# Shaping a nanobody against TcmP

The target is TcmP, the three-Cys-motif partner protein from Bacillales, or possibly one domain of it. Its modelled binding site combines a helical surface with neighbouring strands and loops.

Target sequence: MAYGGKDNTIGEWSIDKLAFLEKYLPIFVNATKRALHRYYIDGFAGNGEWIHRETGEYVPGSATIALKYANDFTGLHFVEMDPDRVSNLKRLVKDFSTEHKAKVHQGDTNIILPEIMKGIHPKAPTFVFLDPSGDQLNWKTIESLANWKTELFILYPYHMTIARYLPNDKDELKDWQKGRLNNFFGTDEWYDIYTSNDRLYLLSELLNLYKSRLEKLGYSYCNVSEVFKNTTGQYLYYMIWVGKNAAGKKIMDWVYKQQNPQISLDI

Starting nanobody: EVQLVESGGGLVQPGGSLTLSCAASGFTFIGYVMAWYRQAPGKKRELVAFIFGNGQADYMDSVKGRFTISRDNAKNSVYLQMNSLRAEDTAVYYCAAFNPIQTSPSWGQGTLVTVSS

All structures and binding changes here are computed predictions, not measurements. Numbering runs sequentially along each chain rather than by an antibody scheme. Each design is made from, and compared with, the best so far, called the parent.

## CDR loops at the helices and Y238

Problem: What's the verdict on T28->Y + F52->L + N99->H?

Solution: Unfavourable, with weaker predicted binding. In the parent, binder T28 rests on target Q262, binder F52 lies against target Y158, H159 and L236, and binder N99 grazes target E226. Leucine may cover less of the F52 patch, but the design has no reliable pose, and no edit can be singled out.

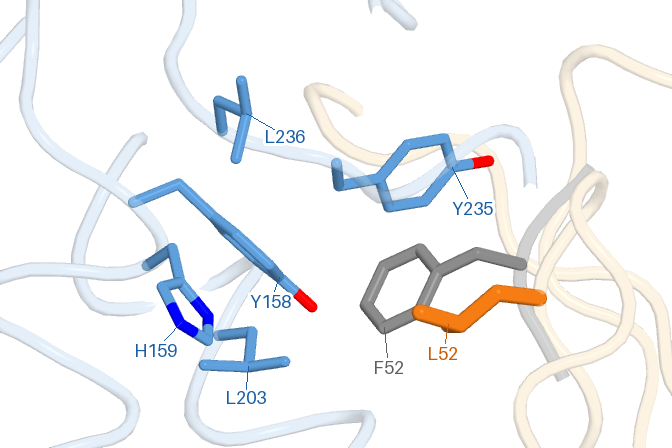
F52->L is shown with the old side chain gray, the new one orange, and target Y158, H159, L203, Y235 and L236 blue. Here and below, any dashes link polar atoms that lie close in one sampled model; the text counts only contacts that most of the models share.

Problem: Is the F50->P + D58->G + P100->K design predicted to bind more strongly?

Solution: No, it appears to bind more weakly. The edits remove a ring against target R199 and L200, a salt bridge to R199, and a proline against target Y238. The new contacts are uncertain, though proline and glycine could also unsettle the strands around CDR2.

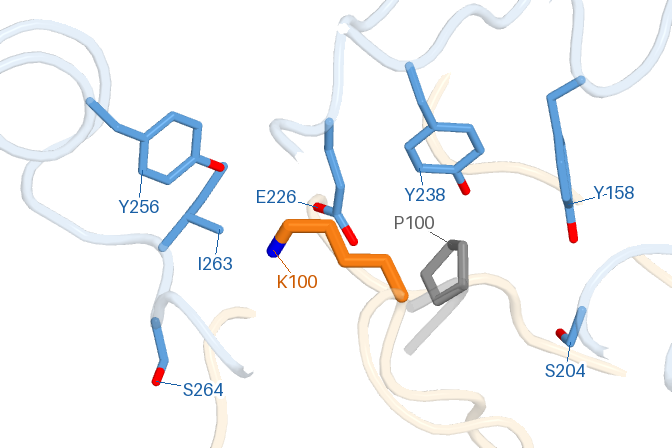
P100->K is laid onto the parent's pose, near target S204, E226 and Y238.

Problem: Does predicted binding rise after N99->F + P100->V?

Solution: No, it falls. The parent's N99 only brushes target E226, while its P100 meets target Y238. This design cannot be placed with confidence, so contacts do not explain the loss.

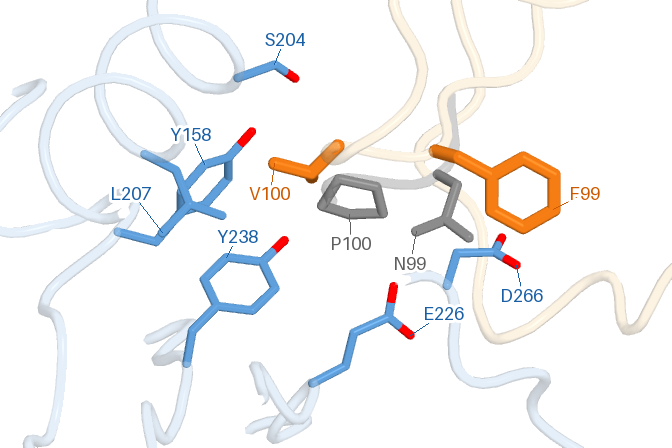
N99->F + P100->V is overlaid on the parent's pose, beside target S204, L207, E226 and Y238.

Problem: After P100->V alone, does predicted binding go down?

Solution: No, it goes up instead, and by a lot. In CDR3, V100 keeps the contact with target Y238, adds L203 and S204, and makes a backbone hydrogen bond to S204. Unlike proline, valine has a backbone NH and no ring restraining the chain, which may let the loop settle against the helix. Binder T103 also gains contacts with target Y201 and S204, although binder F52 loosens from target H159 and binder P105 from target Y201.

This design becomes the parent. It also implicates N99->F in the previous loss, perhaps because a ring there disturbs the loop.

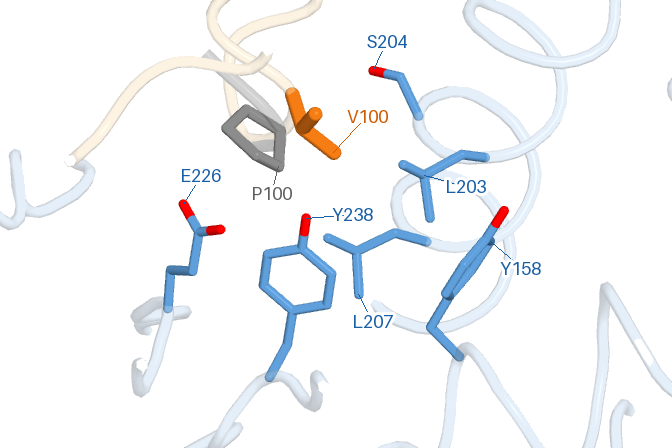
P100->V is shown among target L203, S204, L207 and Y238.

## Around target Y201, S204 and H159

Problem: Would Q56->I + P105->I be expected to give a better binder than the parent?

Solution: Yes, a better binder is predicted. CDR3 position 105 goes from skimming target Y201 to packing against it, while CDR2 position 56 stays marginal beside target H159. Nonpolar contact with the tyrosine ring is the likelier explanation, though neither edit is tested alone. Both carry forward.

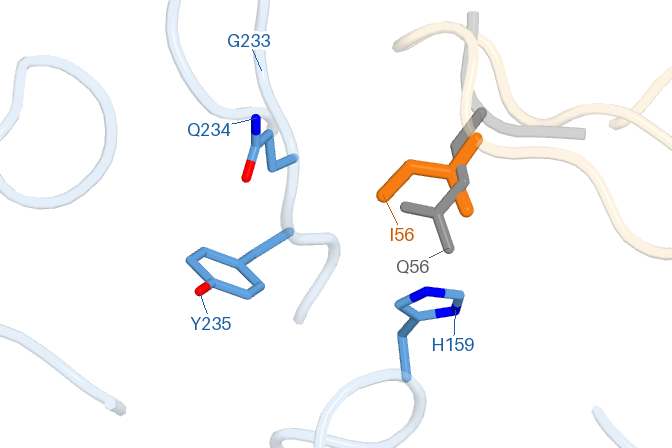
Q56->I appears beside target H159, Q234 and Y235.

Problem: Is the V100->I + T103->G version predicted to outdo the parent?

Solution: No, it is modelled as a far poorer binder. I100 retains valine's contacts. Binder T103, however, lies against target Y201 and S204 and hydrogen-bonds to S204 and N208, whereas glycine manages only a backbone bond to S204. Losing threonine's hydroxyl and methyl plausibly matters, though extra bulk at 100 may contribute.

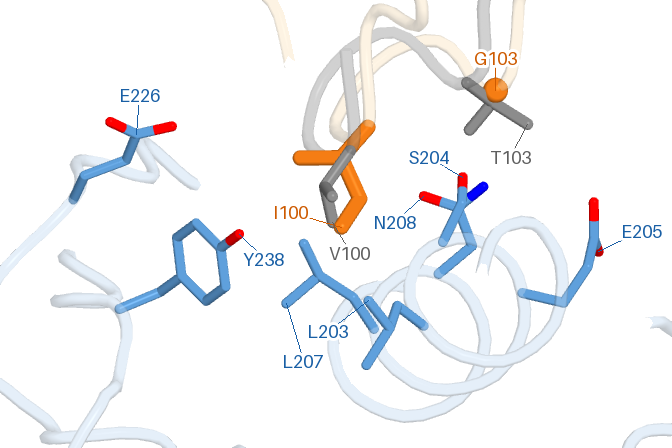
V100->I + T103->G is shown with target L203, S204, N208 and Y238.

## CDR2 and the face over target L200

Problem: What's the verdict on G53->A + N54->V + I56->Q?

Solution: Favourable: predicted binding improves. Binder position 54 trades a hydrogen bond to the backbone of target Y235 for packing and a backbone hydrogen bond with target K229, whose long aliphatic stem may suit valine. The restored Q56 meets target L236, while A53 has no steady partner. The pose also shifts, and binder F52 gains target V227, so credit cannot be divided among the edits. This is the new parent.

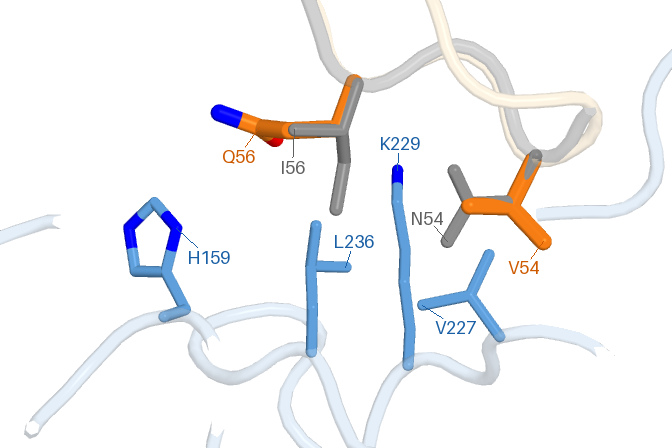
N54->V + I56->Q is shown near target H159, V227, K229 and L236, with the old binder laid onto the new pose.

Problem: Is the A35->Y design predicted to bind more strongly?

Solution: No, it appears to bind far more weakly. A35, in CDR1, lies just within reach of target L200. No dependable pose emerges with tyrosine, which suggests there is too little room for a large ring.

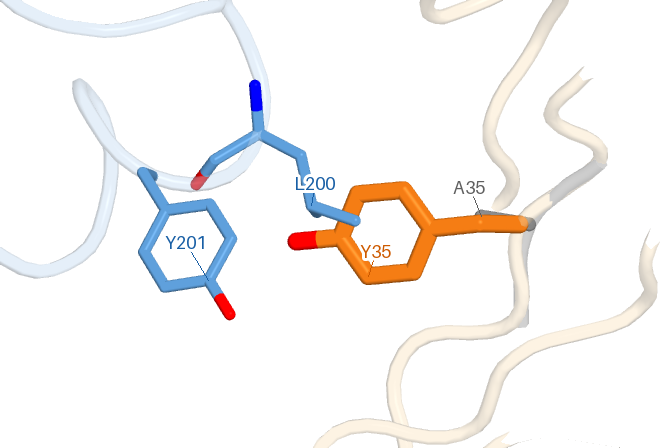
A35->Y is laid onto the parent's pose, next to target L200 and Y201.

Problem: Does predicted binding rise after F52->I + F98->I?

Solution: No, it falls sharply. The parent's F52 spans target Y158, L203, V227 and L236, and its F98, in CDR3, covers target L200, Y201 and S204. Isoleucine is also hydrophobic, so the broad, flat shape of one or both rings probably matters. The new arrangement is too uncertain to say which.

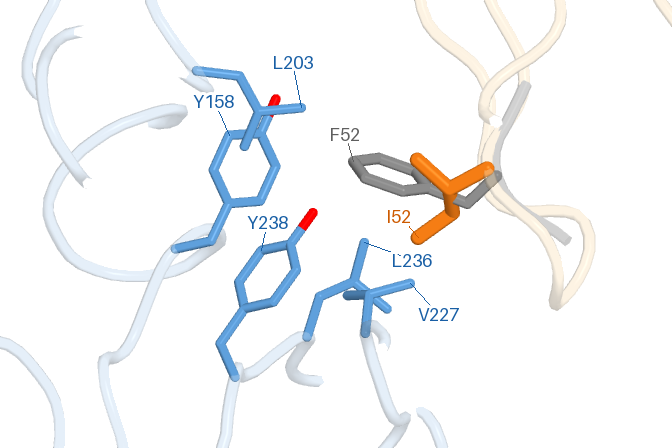
F52->I is overlaid on the parent's pose, among target Y158, L203, V227 and L236.

Problem: After F52->M + T103->Q + I105->T, does predicted binding go down?

Solution: Yes, it goes down steeply. M52 keeps most of the ring's partners but loses target V227. Q103 still touches target N208 but no longer hydrogen-bonds to it, and T105 replaces packing on target Y201 with a hydrogen bond. Binder V54 also loses its bond to target K229. The new polar contact apparently cannot offset these combined losses.

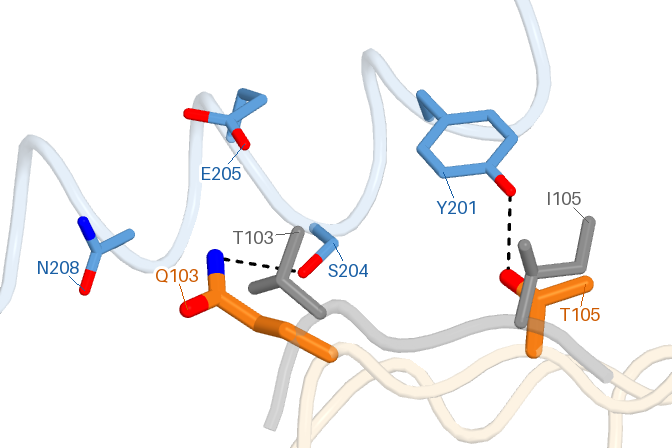
T103->Q + I105->T appears alongside target Y201, S204, E205 and N208.

## The edge near target Y158 and R199

Problem: Would D58->E be expected to give a better binder than the parent?

Solution: No, an equivalent binder is predicted, and the parent stays. D58, in CDR2, forms a salt bridge in the starting design but now only brushes target Y158 and R199. The longer glutamate hydrogen-bonds to target Y158 and H159. The cost of ordering and desolvating a flexible, charged side chain may cancel that gain.

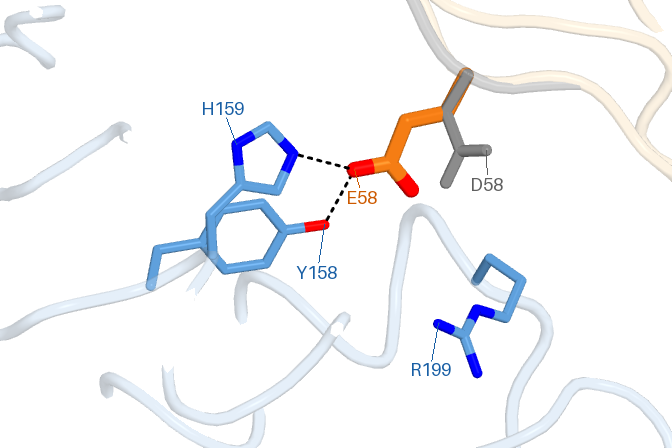
D58->E is shown with target Y158, H159 and R199.

Problem: Is the D58->G + I105->V version a better predicted binder than the parent?

Solution: No, it is expected to be much poorer. Valine shortens the side chain resting on target Y201. D58 has little direct contact to lose, but glycine might loosen the local backbone. Without a trustworthy pose, both explanations are tentative.

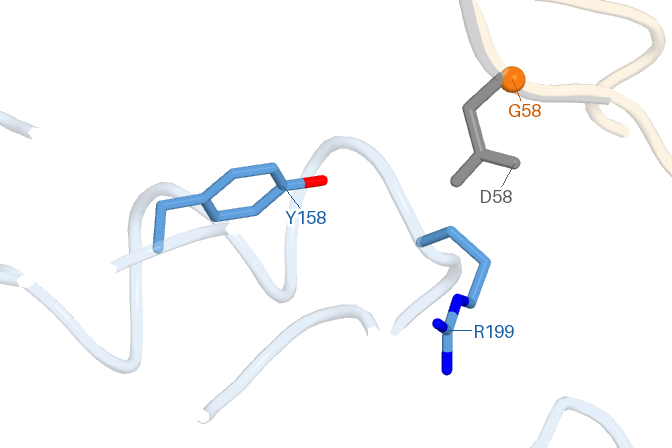
D58->G is laid onto the parent's pose, near target Y158 and R199.

## The aromatic contacts and the CDR3 tip

Problem: What's the verdict on F50->W + F98->Y + I101->L?

Solution: Unfavourable, with much weaker predicted binding. W50 still meets target R199 and L200, Y98 adds hydrogen bonds to target S204 and the L200 backbone, and L101 reaches target Y238 as well as V224. These local contacts do not explain the drop. The cost may lie elsewhere in CDR2, which loses packing on target V227 and L236 and the hydrogen bond to K229.

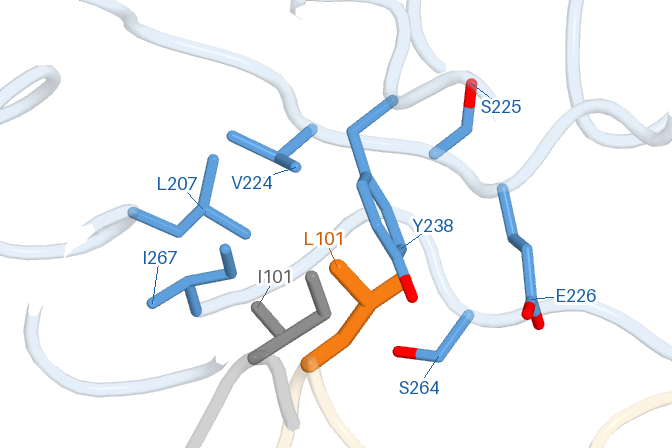
I101->L is shown among target L207, V224, S225 and Y238.

Problem: Is the V100->L + I101->Q + T103->Q design predicted to bind more strongly?

Solution: No, it appears to bind far more weakly. In the parent, V100 and T103 both grip target S204, and I101 touches the nonpolar target V224. All three branch close to the backbone, unlike their replacements, so loop shape and fit may both suffer. The model offers no firm placement to check this against.

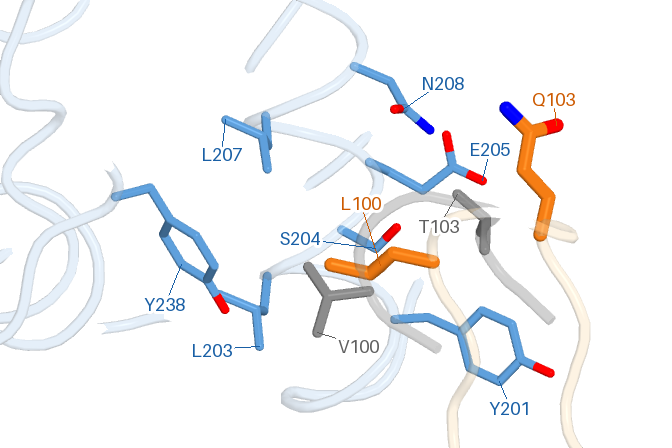
V100->L + T103->Q is overlaid on the parent's pose, beside target Y201, S204, N208 and Y238.

Problem: Does predicted binding rise after F50->M + Q56->V?

Solution: No, it falls. M50 preserves contact with target R199 and L200, while position 56 leaves target L236 for H159 and Q234. CDR2 again loses its packing on target V227 and its bond to K229, which may account for the decline.

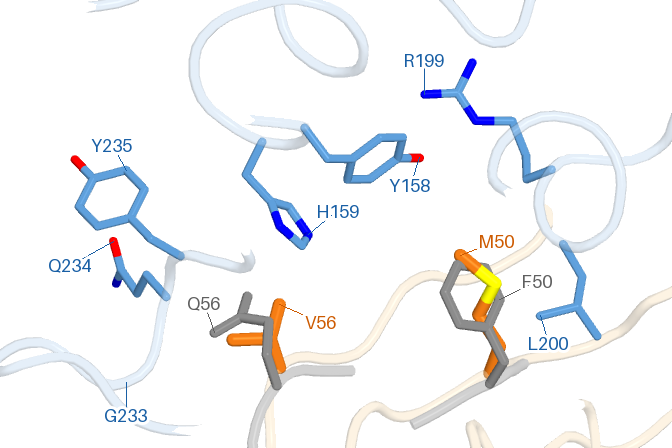
F50->M + Q56->V appears with target H159, R199, L200 and Q234.

Problem: After F98->L + Q102->E, does predicted binding go down?

Solution: Yes, it goes down a long way. Leucine removes the ring over target L200, Y201 and S204. Binder Q102 hydrogen-bonds to target D266, so glutamate would put like charges together. Either edit could be responsible, and the resulting pose is unresolved.

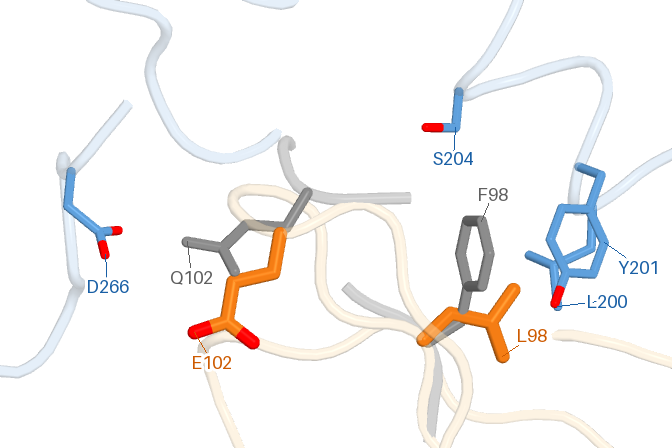
F98->L + Q102->E is laid onto the parent's pose, with target L200, Y201, S204 and D266.

## The whole interface

The best design carries G53->A + N54->V + P100->V + P105->I, with position 56 back at glutamine. It has a confidently modelled interface and is predicted to bind far better than the start.

Best sequence: EVQLVESGGGLVQPGGSLTLSCAASGFTFIGYVMAWYRQAPGKKRELVAFIFAVGQADYMDSVKGRFTISRDNAKNSVYLQMNSLRAEDTAVYYCAAFNVIQTSISWGQGTLVTVSS

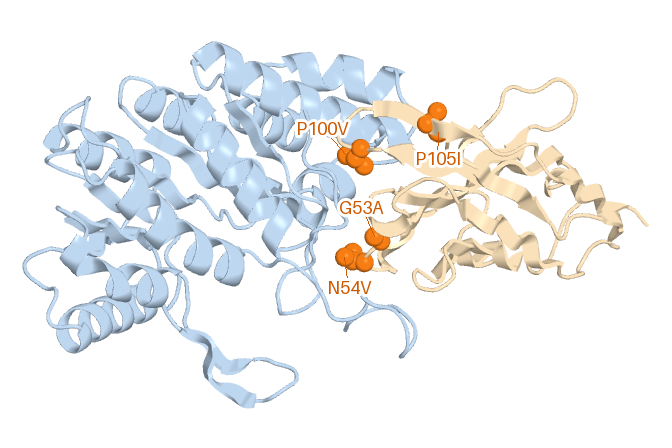
The whole complex shows the target in pale blue and the binder in pale orange, with side chains that differ from the start as orange spheres.

The predictions favour a CDR3 fitted closely to the target helix around L200, Y201 and S204. That means phenylalanine at binder 98, valine rather than proline at 100, a compact hydrogen-bonding threonine at 103 and a nonpolar isoleucine at 105. Of these, only valine's benefit is isolated by a single edit. Binder I101 and Q102 extend the contact to target V224 and D266.

In CDR2, the predictions favour F50 against target R199 and L200, F52 across the patch between target Y158 and V227, and a loop that holds V54 at target K229 and Q56 at target L236. Either acidic residue serves at binder 58. Framework Y37, L47 and D61 add contacts that remain untested.

They disfavour bulky rings at binder 35 and 99. Combinations that replace the interface phenylalanines, put glycine at 58 or 103, or set an acid opposite target D266 also fare poorly. Extra hydrogen bonds do not by themselves ensure better predicted binding, particularly when packing is lost elsewhere.